The chemical problem at this site, on a RidA family protein from Paracoccaceae, was how to grip a surface crowded with charge. Its helices and loops mixed acidic and basic side chains with a few hydrophobic ones, and polar groups that lose their water to a binder need replacement partners. All structures and binding effects here were computed, and none was measured in a laboratory.

Target sequence: MTKTMNPKIETYSSNRPWEVTHRHSRGVSYGGIFETCLTSPSNPDGTIIGKGDLYAQTVRCYEIILETMKTAGYTPEDLVRCDVWLLDTAQYEIAARAHRDMVPETIRPVLSFIGCANFWHPDILVEVSVRAFR

Starting nanobody (VHH): QVQLQESGGGLVQAGGSLRLSCAASGIISRVRKMAWYRQTPGKQRERIAIIYPVDYAKYVDSVKGRFTISRDDAKNTMYLQMNSLIPEDTAVYYCNLIVYSSIPRREFWGRGTQVTVSS

Predicted structure:
Amino acid sequence: MTKTMNPKIETYSSNRPWEVTHRHSRGVSYGGIFETCLTSPSNPDGTIIGKGDLYAQTVRCYEIILETMKTAGYTPEDLVRCDVWLLDTAQYEIAARAHRDMVPETIRPVLSFIGCANFWHPDILVEVSVRAFR
Amino acid sequence: QVQLQESGGGLVQAGGSLRLSCAASGIISRVRKMAWYRQTPGKQRERIAIIYPVDYAKYVDSVKGRFTISRDDAKNTMYLQMNSLIPEDTAVYYCNLIVYSSIPRREFWGRGTQVTVSS
């Protein structure tokens, strides 16, 4: 957990290289709210997993997010919003299945699937951001 | 084909502890839900503990604080640590595994192990 100069904001890392290079956090919390930026389906060394495999990539995005939430003291049941950005929205059902598999069946966060033109790495098919509240 | 085998059941005095194990044979995807159920004669199986992806565990109120679900991926084994046992915990305990890697999802059950808690 990394503190900012504003003591009301807590920051959290997933230990990916770009968090240092671009001076950003995986997640932040403030006032009971936790949120992430878009999270790529990466290994800790920054390589992208699951080339050509939307399901595996979506699962990895959720793994990184859920681990960061756990570090921040949030549980999956605190999720209120999941935004899933896709290279190919015609494939959204595959990402939706990964969402259902990774979160408890007892919660109903808002869930959106959004199309985009490109990601920062040619192998990325999906990125996910979330918001949680406790 | 995944097969589940429970062990660690038996007779124990009230206040005692047992650790149940559920060994899985076969390949287990990391995307799965794992649970322990128990059943007394004449009643439906009750899910008493579940562990969701990224190690998020939940329990029914009657065992919360006394039982802990965990897993060891290197051994393909799930555990239920049962402390402060009471006679009401007497039941057959079953492990349950749901694997998500394609459609349809696959669900597996163990054969059960008897736990008997004497007063």

Numbering runs sequentially along each chain, without an antibody scheme. In the starting model, the binder's CDR2 lay against target residues including L66, E77 and P104, while CDR3 reached R97 and D101. Binder K33 in CDR1 and R47 in the framework both paired with target E105.

## Round 1: Y100R and S101G

In CDR3, Y100 rested against target D101, and S101 grazed target Y55 and R97. Changing both gave essentially no change in predicted binding. The new arginine formed a salt bridge with D101 and a hydrogen bond to the backbone of target R100, while the glycine backbone bonded to Y55 and R97. Desolvation and extra flexibility may have offset those gains. Neither change was kept.

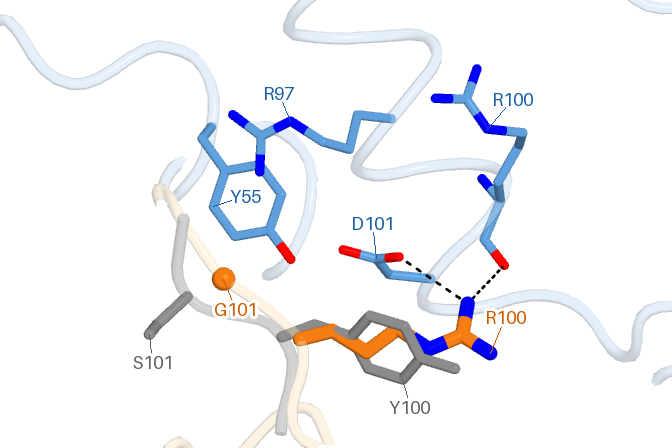
Y100R and S101G beside target Y55, R97, R100 and D101, with old side chains gray, new ones orange and target residues blue. In every panel, a dashed line is a polar contact in that particular model; the text follows the consensus of the predictions, so the two can differ.

## Round 2: R105T

R105, also in CDR3, had no consistent partner on the target. The predicted affinity of the R105T variant came out about even with the start. Threonine only brushed target R97 and D101, probably too lightly to matter, and arginine stayed.

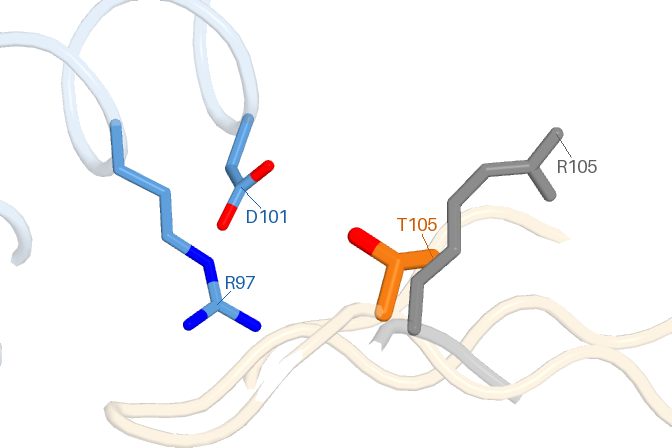
R105T with target R97 and D101.

## Round 3: R30I

In CDR1, R30 made a salt bridge with target E63 but sat near the like charge of target R60. With isoleucine there, modelled binding held roughly steady. I30 just reached E63, so an attraction and a repulsion had gone together, plausibly cancelling. The start remained the best design so far.

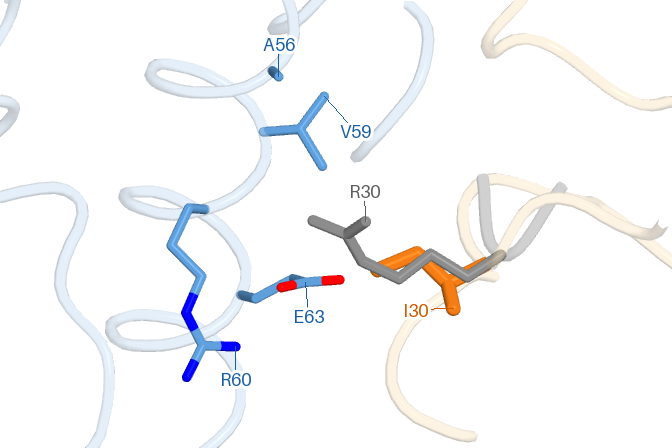
R30I with target A56, V59, R60 and E63.

## Round 4: Y52M

Y52 in CDR2 lay against target P104 and E105 and hydrogen-bonded to the latter. In the Y52M mutant, predicted binding was greatly diminished. The binder could not be placed reliably, leaving methionine's contacts unknown. Tyrosine, which was retained, probably suited this spot by offering both a flat ring for the proline and a hydroxyl for the carboxylate.

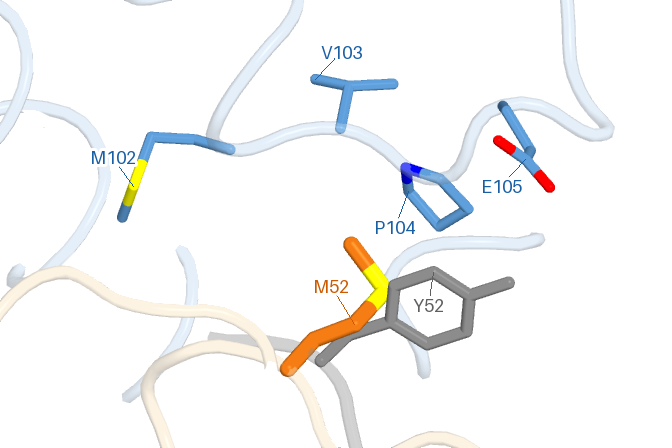
Y52M with target M102, V103, P104 and E105.

## Round 5: Y56T

Another CDR2 tyrosine, Y56, nestled among target T75, P76, E77 and P104. With Y56T, the binder was expected to bind far less tightly. Its modelled position was again uncertain, but a short, branched threonine seemed unlikely to span the surface that the ring had covered. The change was dropped.

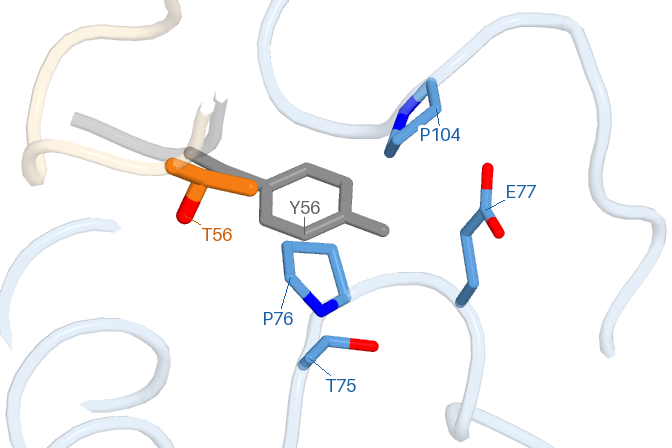
Y56T, laid onto the earlier design's pose, with target T75, P76, E77 and P104.

## Round 6: P104S

The binder's own P104, in CDR3, made no lasting contact with the target. Changing it to serine gave a better predicted binder. S104 only skimmed target R97, but binder S102 settled against target Y55, while binder Y52 lost its packing against target E105. Proline restricts the backbone, so removing it may have let the loop sit more comfortably. P104S was carried forward.

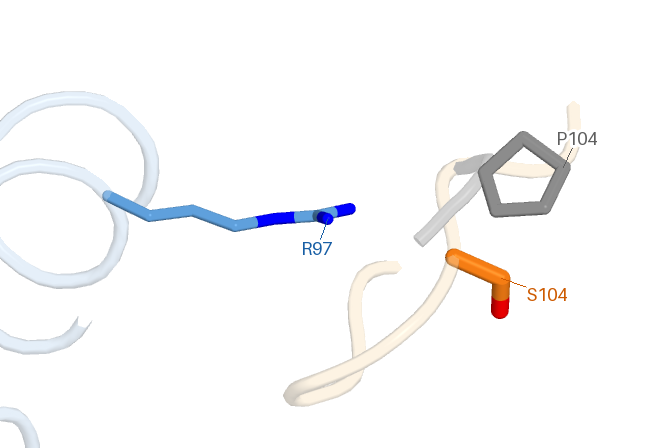
P104S with target R97.

## Round 7: S101R

Binder S101 lightly touched target Y55 and R97. Set against the best design so far, the computed affinity of the S101R variant came out behind. Arginine made the same faint contacts, so these did not explain the loss, although a bulky cation near R97 could have been unfavorable. Serine stayed.

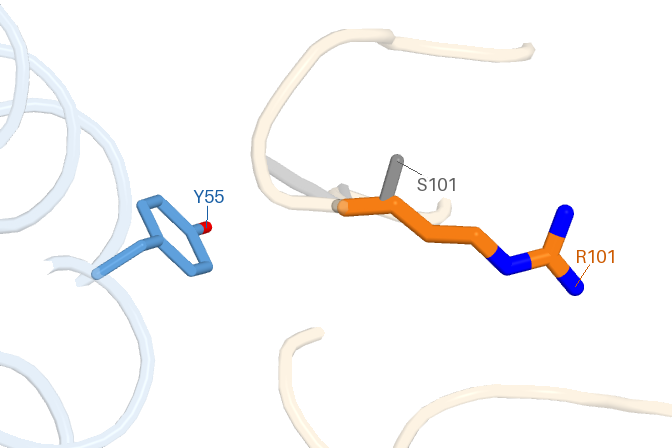
S101R with target Y55.

## Round 8: R105T

This change returned with P104S in place, and binder R105 still lacked a stable target contact. Predicted binding stayed about level with the best design so far. Threonine now hydrogen-bonded to target R97, perhaps gaining little over a bond to water, and it was not adopted.

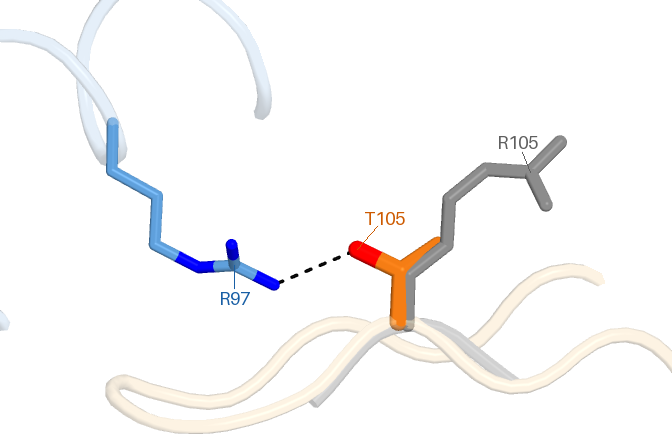
R105T beside target R97.

## Round 9: Y56T and I103V

Binder Y56 covered target T75, P76, E77 and P104, while I103 in CDR3 grazed target R97. The double mutant's predicted binding was sharply diminished, and no reliable arrangement of the complex emerged. Y56T had done the same alone, making the missing ring the likely cause and leaving the effect of I103V unknown. Both were discarded.

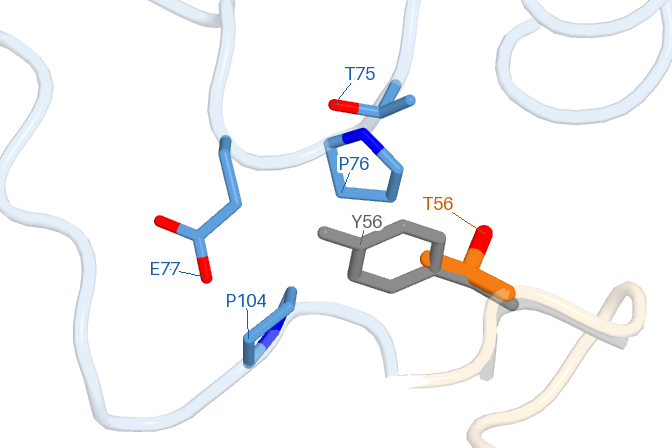
Y56T with target T75, P76, E77 and P104.

## Round 10: D55L and Y56W

In CDR2, D55 just reached target K70, and Y56 occupied its patch on target T75, P76, E77 and P104. With both changes, the binder was expected to bind much less tightly. Leucine and tryptophan kept the same neighbors, but binder V54 lost its packing against target E67. The larger ring may have shifted the loop, or removing a negative charge near K70 may have been costly. The two effects could not be separated, and neither change was kept.

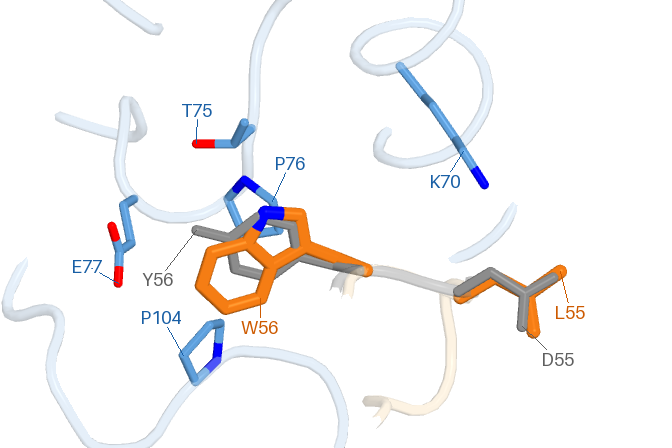
D55L and Y56W with target K70, T75, P76, E77 and P104.

## Round 11: Y100G and I103K

Back in CDR3, Y100 leaned on target D101 and I103 brushed target R97. Together, the changes made a better binder in the prediction. The new residues touched little, with G100 skimming target Y55 and D101, and K103 skimming R97. Elsewhere, however, binder V31 and K33 came to rest against D101, and the backbone of binder S101 hydrogen-bonded to Y55. Removing the ring may have let these neighbors approach, although neither change was tested alone. Both joined P104S.

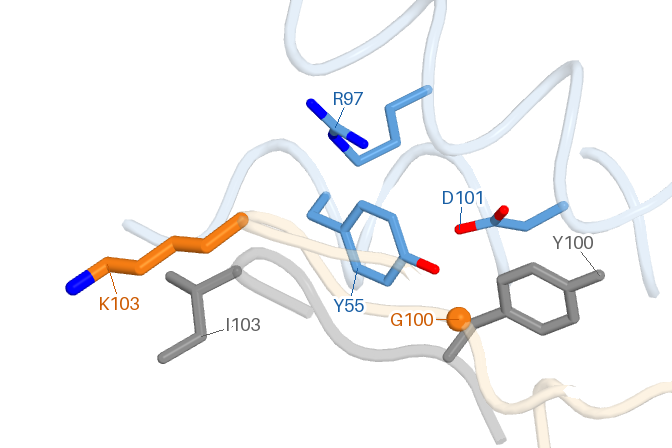
Y100G and I103K with target Y55, R97 and D101.

## Round 12: R105T

In this background, binder R105 formed a salt bridge with target D101 while lying close to the positive target R100. The predicted affinity of the R105T variant came out ahead of the best design so far, and the change was kept.

Threonine fitted against D101 and hydrogen-bonded to both it and target R97. Further hydrogen bonds linked binder Y56 to target E77, the binder's S101 backbone to R97, and binder S102 to target D53. In exchange, D101 lost its packing with binder V31 and its bond to the S101 backbone, and S102 eased off target Y55. Since the same change had been neutral twice, its benefit probably depended on the previous round repositioning the loop, so that a small, uncharged hydroxyl could serve an acid and a base together.

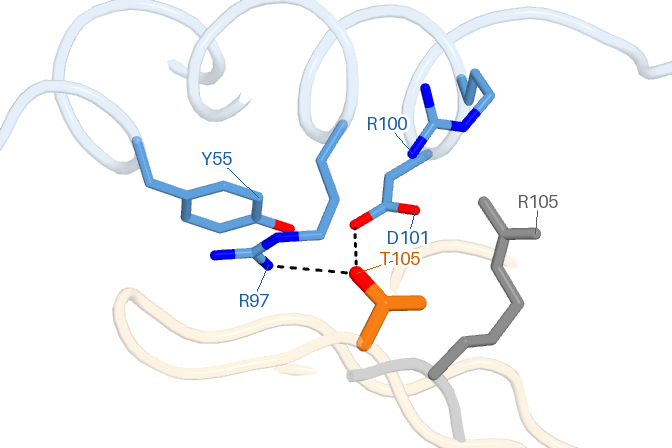
R105T with target Y55, R97, R100 and D101.

## Round 13: G100A and S102L

Binder G100 lay at the edge of target Y55 and D101, while S102 hydrogen-bonded to target D53 and, through its backbone, to target R97. Modelled binding deteriorated badly with this pair. Alanine pressed against D101 and leucine against target Y55 and I94, and binder V54 gained contact with target E63. However, the serine's bonds vanished, and binder K33 lost its hold on D101 and the backbones of target R100 and V103. Added packing apparently could not repay the lost polar contacts. Neither change was kept.

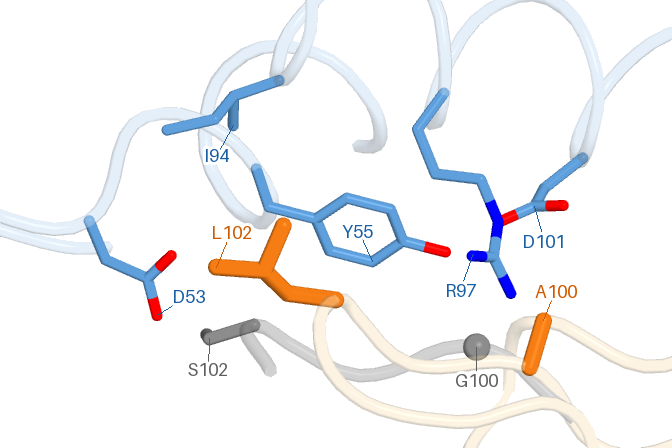
G100A and S102L with target D53, Y55, I94, R97 and D101.

## Round 14: K58Y and S104Y

K58 in CDR2 lay along target E77 in a salt bridge, and the binder's S104 backbone bonded to target R97. Predicted binding of the double mutant was greatly diminished. Y58 contacted target E77 and P104 without pairing charges, and Y104 merely grazed R97. Despite new contacts to target Y55, L66 and K70, binder Y56 let go of E77 and binder S101 lost its bond to R97. Either change could have been responsible, and both were dropped.

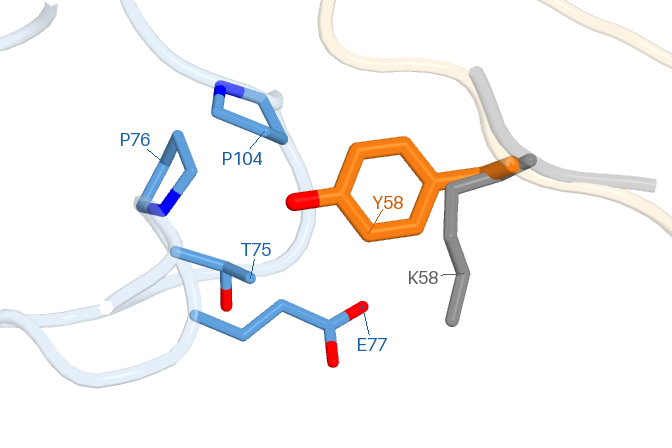
K58Y with target T75, P76, E77 and P104.

## Round 15: S104P

This change restored the original proline where the binder's S104 backbone bonded to target R97. With S104P, the binder was expected to bind less tightly. Proline only brushed R97. Binder S102 moved onto target Y55 and lost its bond to target D53, and the bonds from binder S101 to R97 and binder Y56 to target E77 also went. As in round 6, proline seemed to constrain the loop unfavorably, and serine stayed.

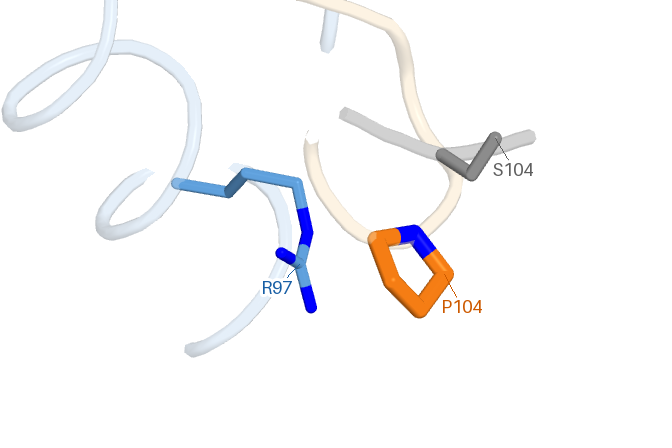
S104P with target R97.

## Round 16: S101T and T105V

The binder's S101 backbone bonded to target R97, and T105 bonded to target R97 and D101. Changing both gave a much worse predicted binder. The replacements made only glancing contacts. Binder G100 and S102 picked up target Y55, but S102 lost its bond to target D53, and binder S104 its bond to R97. Valine has threonine's shape without the hydroxyl, a plausible cause, though branching at 101 could also have disturbed the loop. Both were discarded.

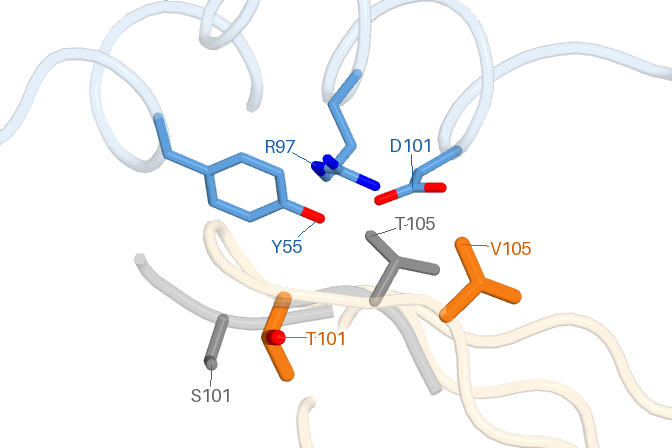
S101T and T105V with target Y55, R97 and D101.

## Round 17: K58E

Binder K58 was the salt-bridge partner of target E77. The computed affinity of the K58E variant came out far behind the best design so far. Glutamate left E77 and only skimmed target T106. Binder K33 also lost its contacts with target R100, D101 and V103, although binder V31 and S102 gained packing. Turning an attraction into a repulsion probably shifted the interface, and lysine was retained.

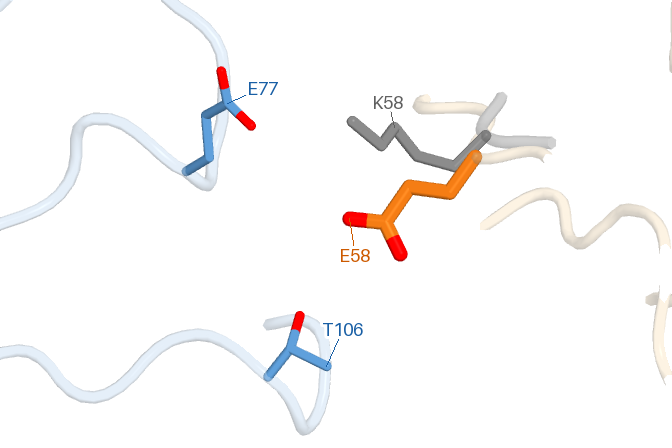
K58E with target E77 and T106.

## What the predictions favored

The best design overall carried Y100G, I103K, P104S and R105T, all in CDR3. It was predicted to bind far better than the start, with a confidently modelled interface.

Final sequence: QVQLQESGGGLVQAGGSLRLSCAASGIISRVRKMAWYRQTPGKQRERIAIIYPVDYAKYVDSVKGRFTISRDDAKNTMYLQMNSLIPEDTAVYYCNLIVGSSKSTREFWGRGTQVTVSS

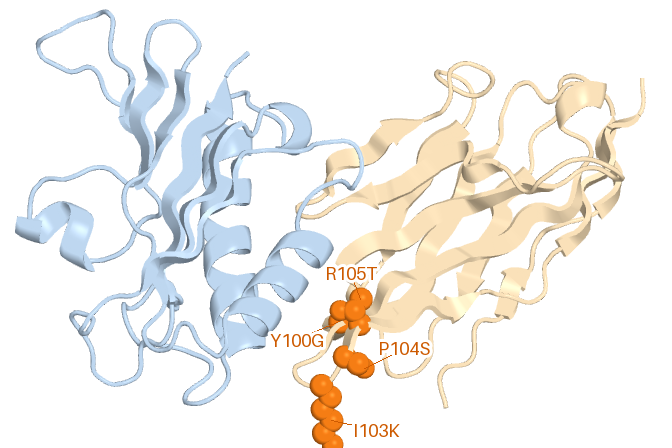
The whole final complex, with the target pale blue, the binder pale orange and side chains that differ from the start as orange spheres.

The predictions favored an intact CDR2, with tyrosine at 52 for target P104 and E105, tyrosine at 56 across target T75 to E77, and a positive lysine at 58 opposite E77. Binder P53 and V54 covered hydrophobic spots, K33 bonded to the target backbone and R47 paired with target E105, though these positions were never varied.

In CDR3, they favored small residues and hydrogen bonds around target D53, R97 and D101. That meant glycine at binder position 100 (gained alongside K103), serines at 101, 102 and 104, and, once the rest was in place, threonine at 105. They disfavored removing the CDR2 rings, reversing the charge at 58, placing proline at 104, and variants that added bulk at the CDR3 serines.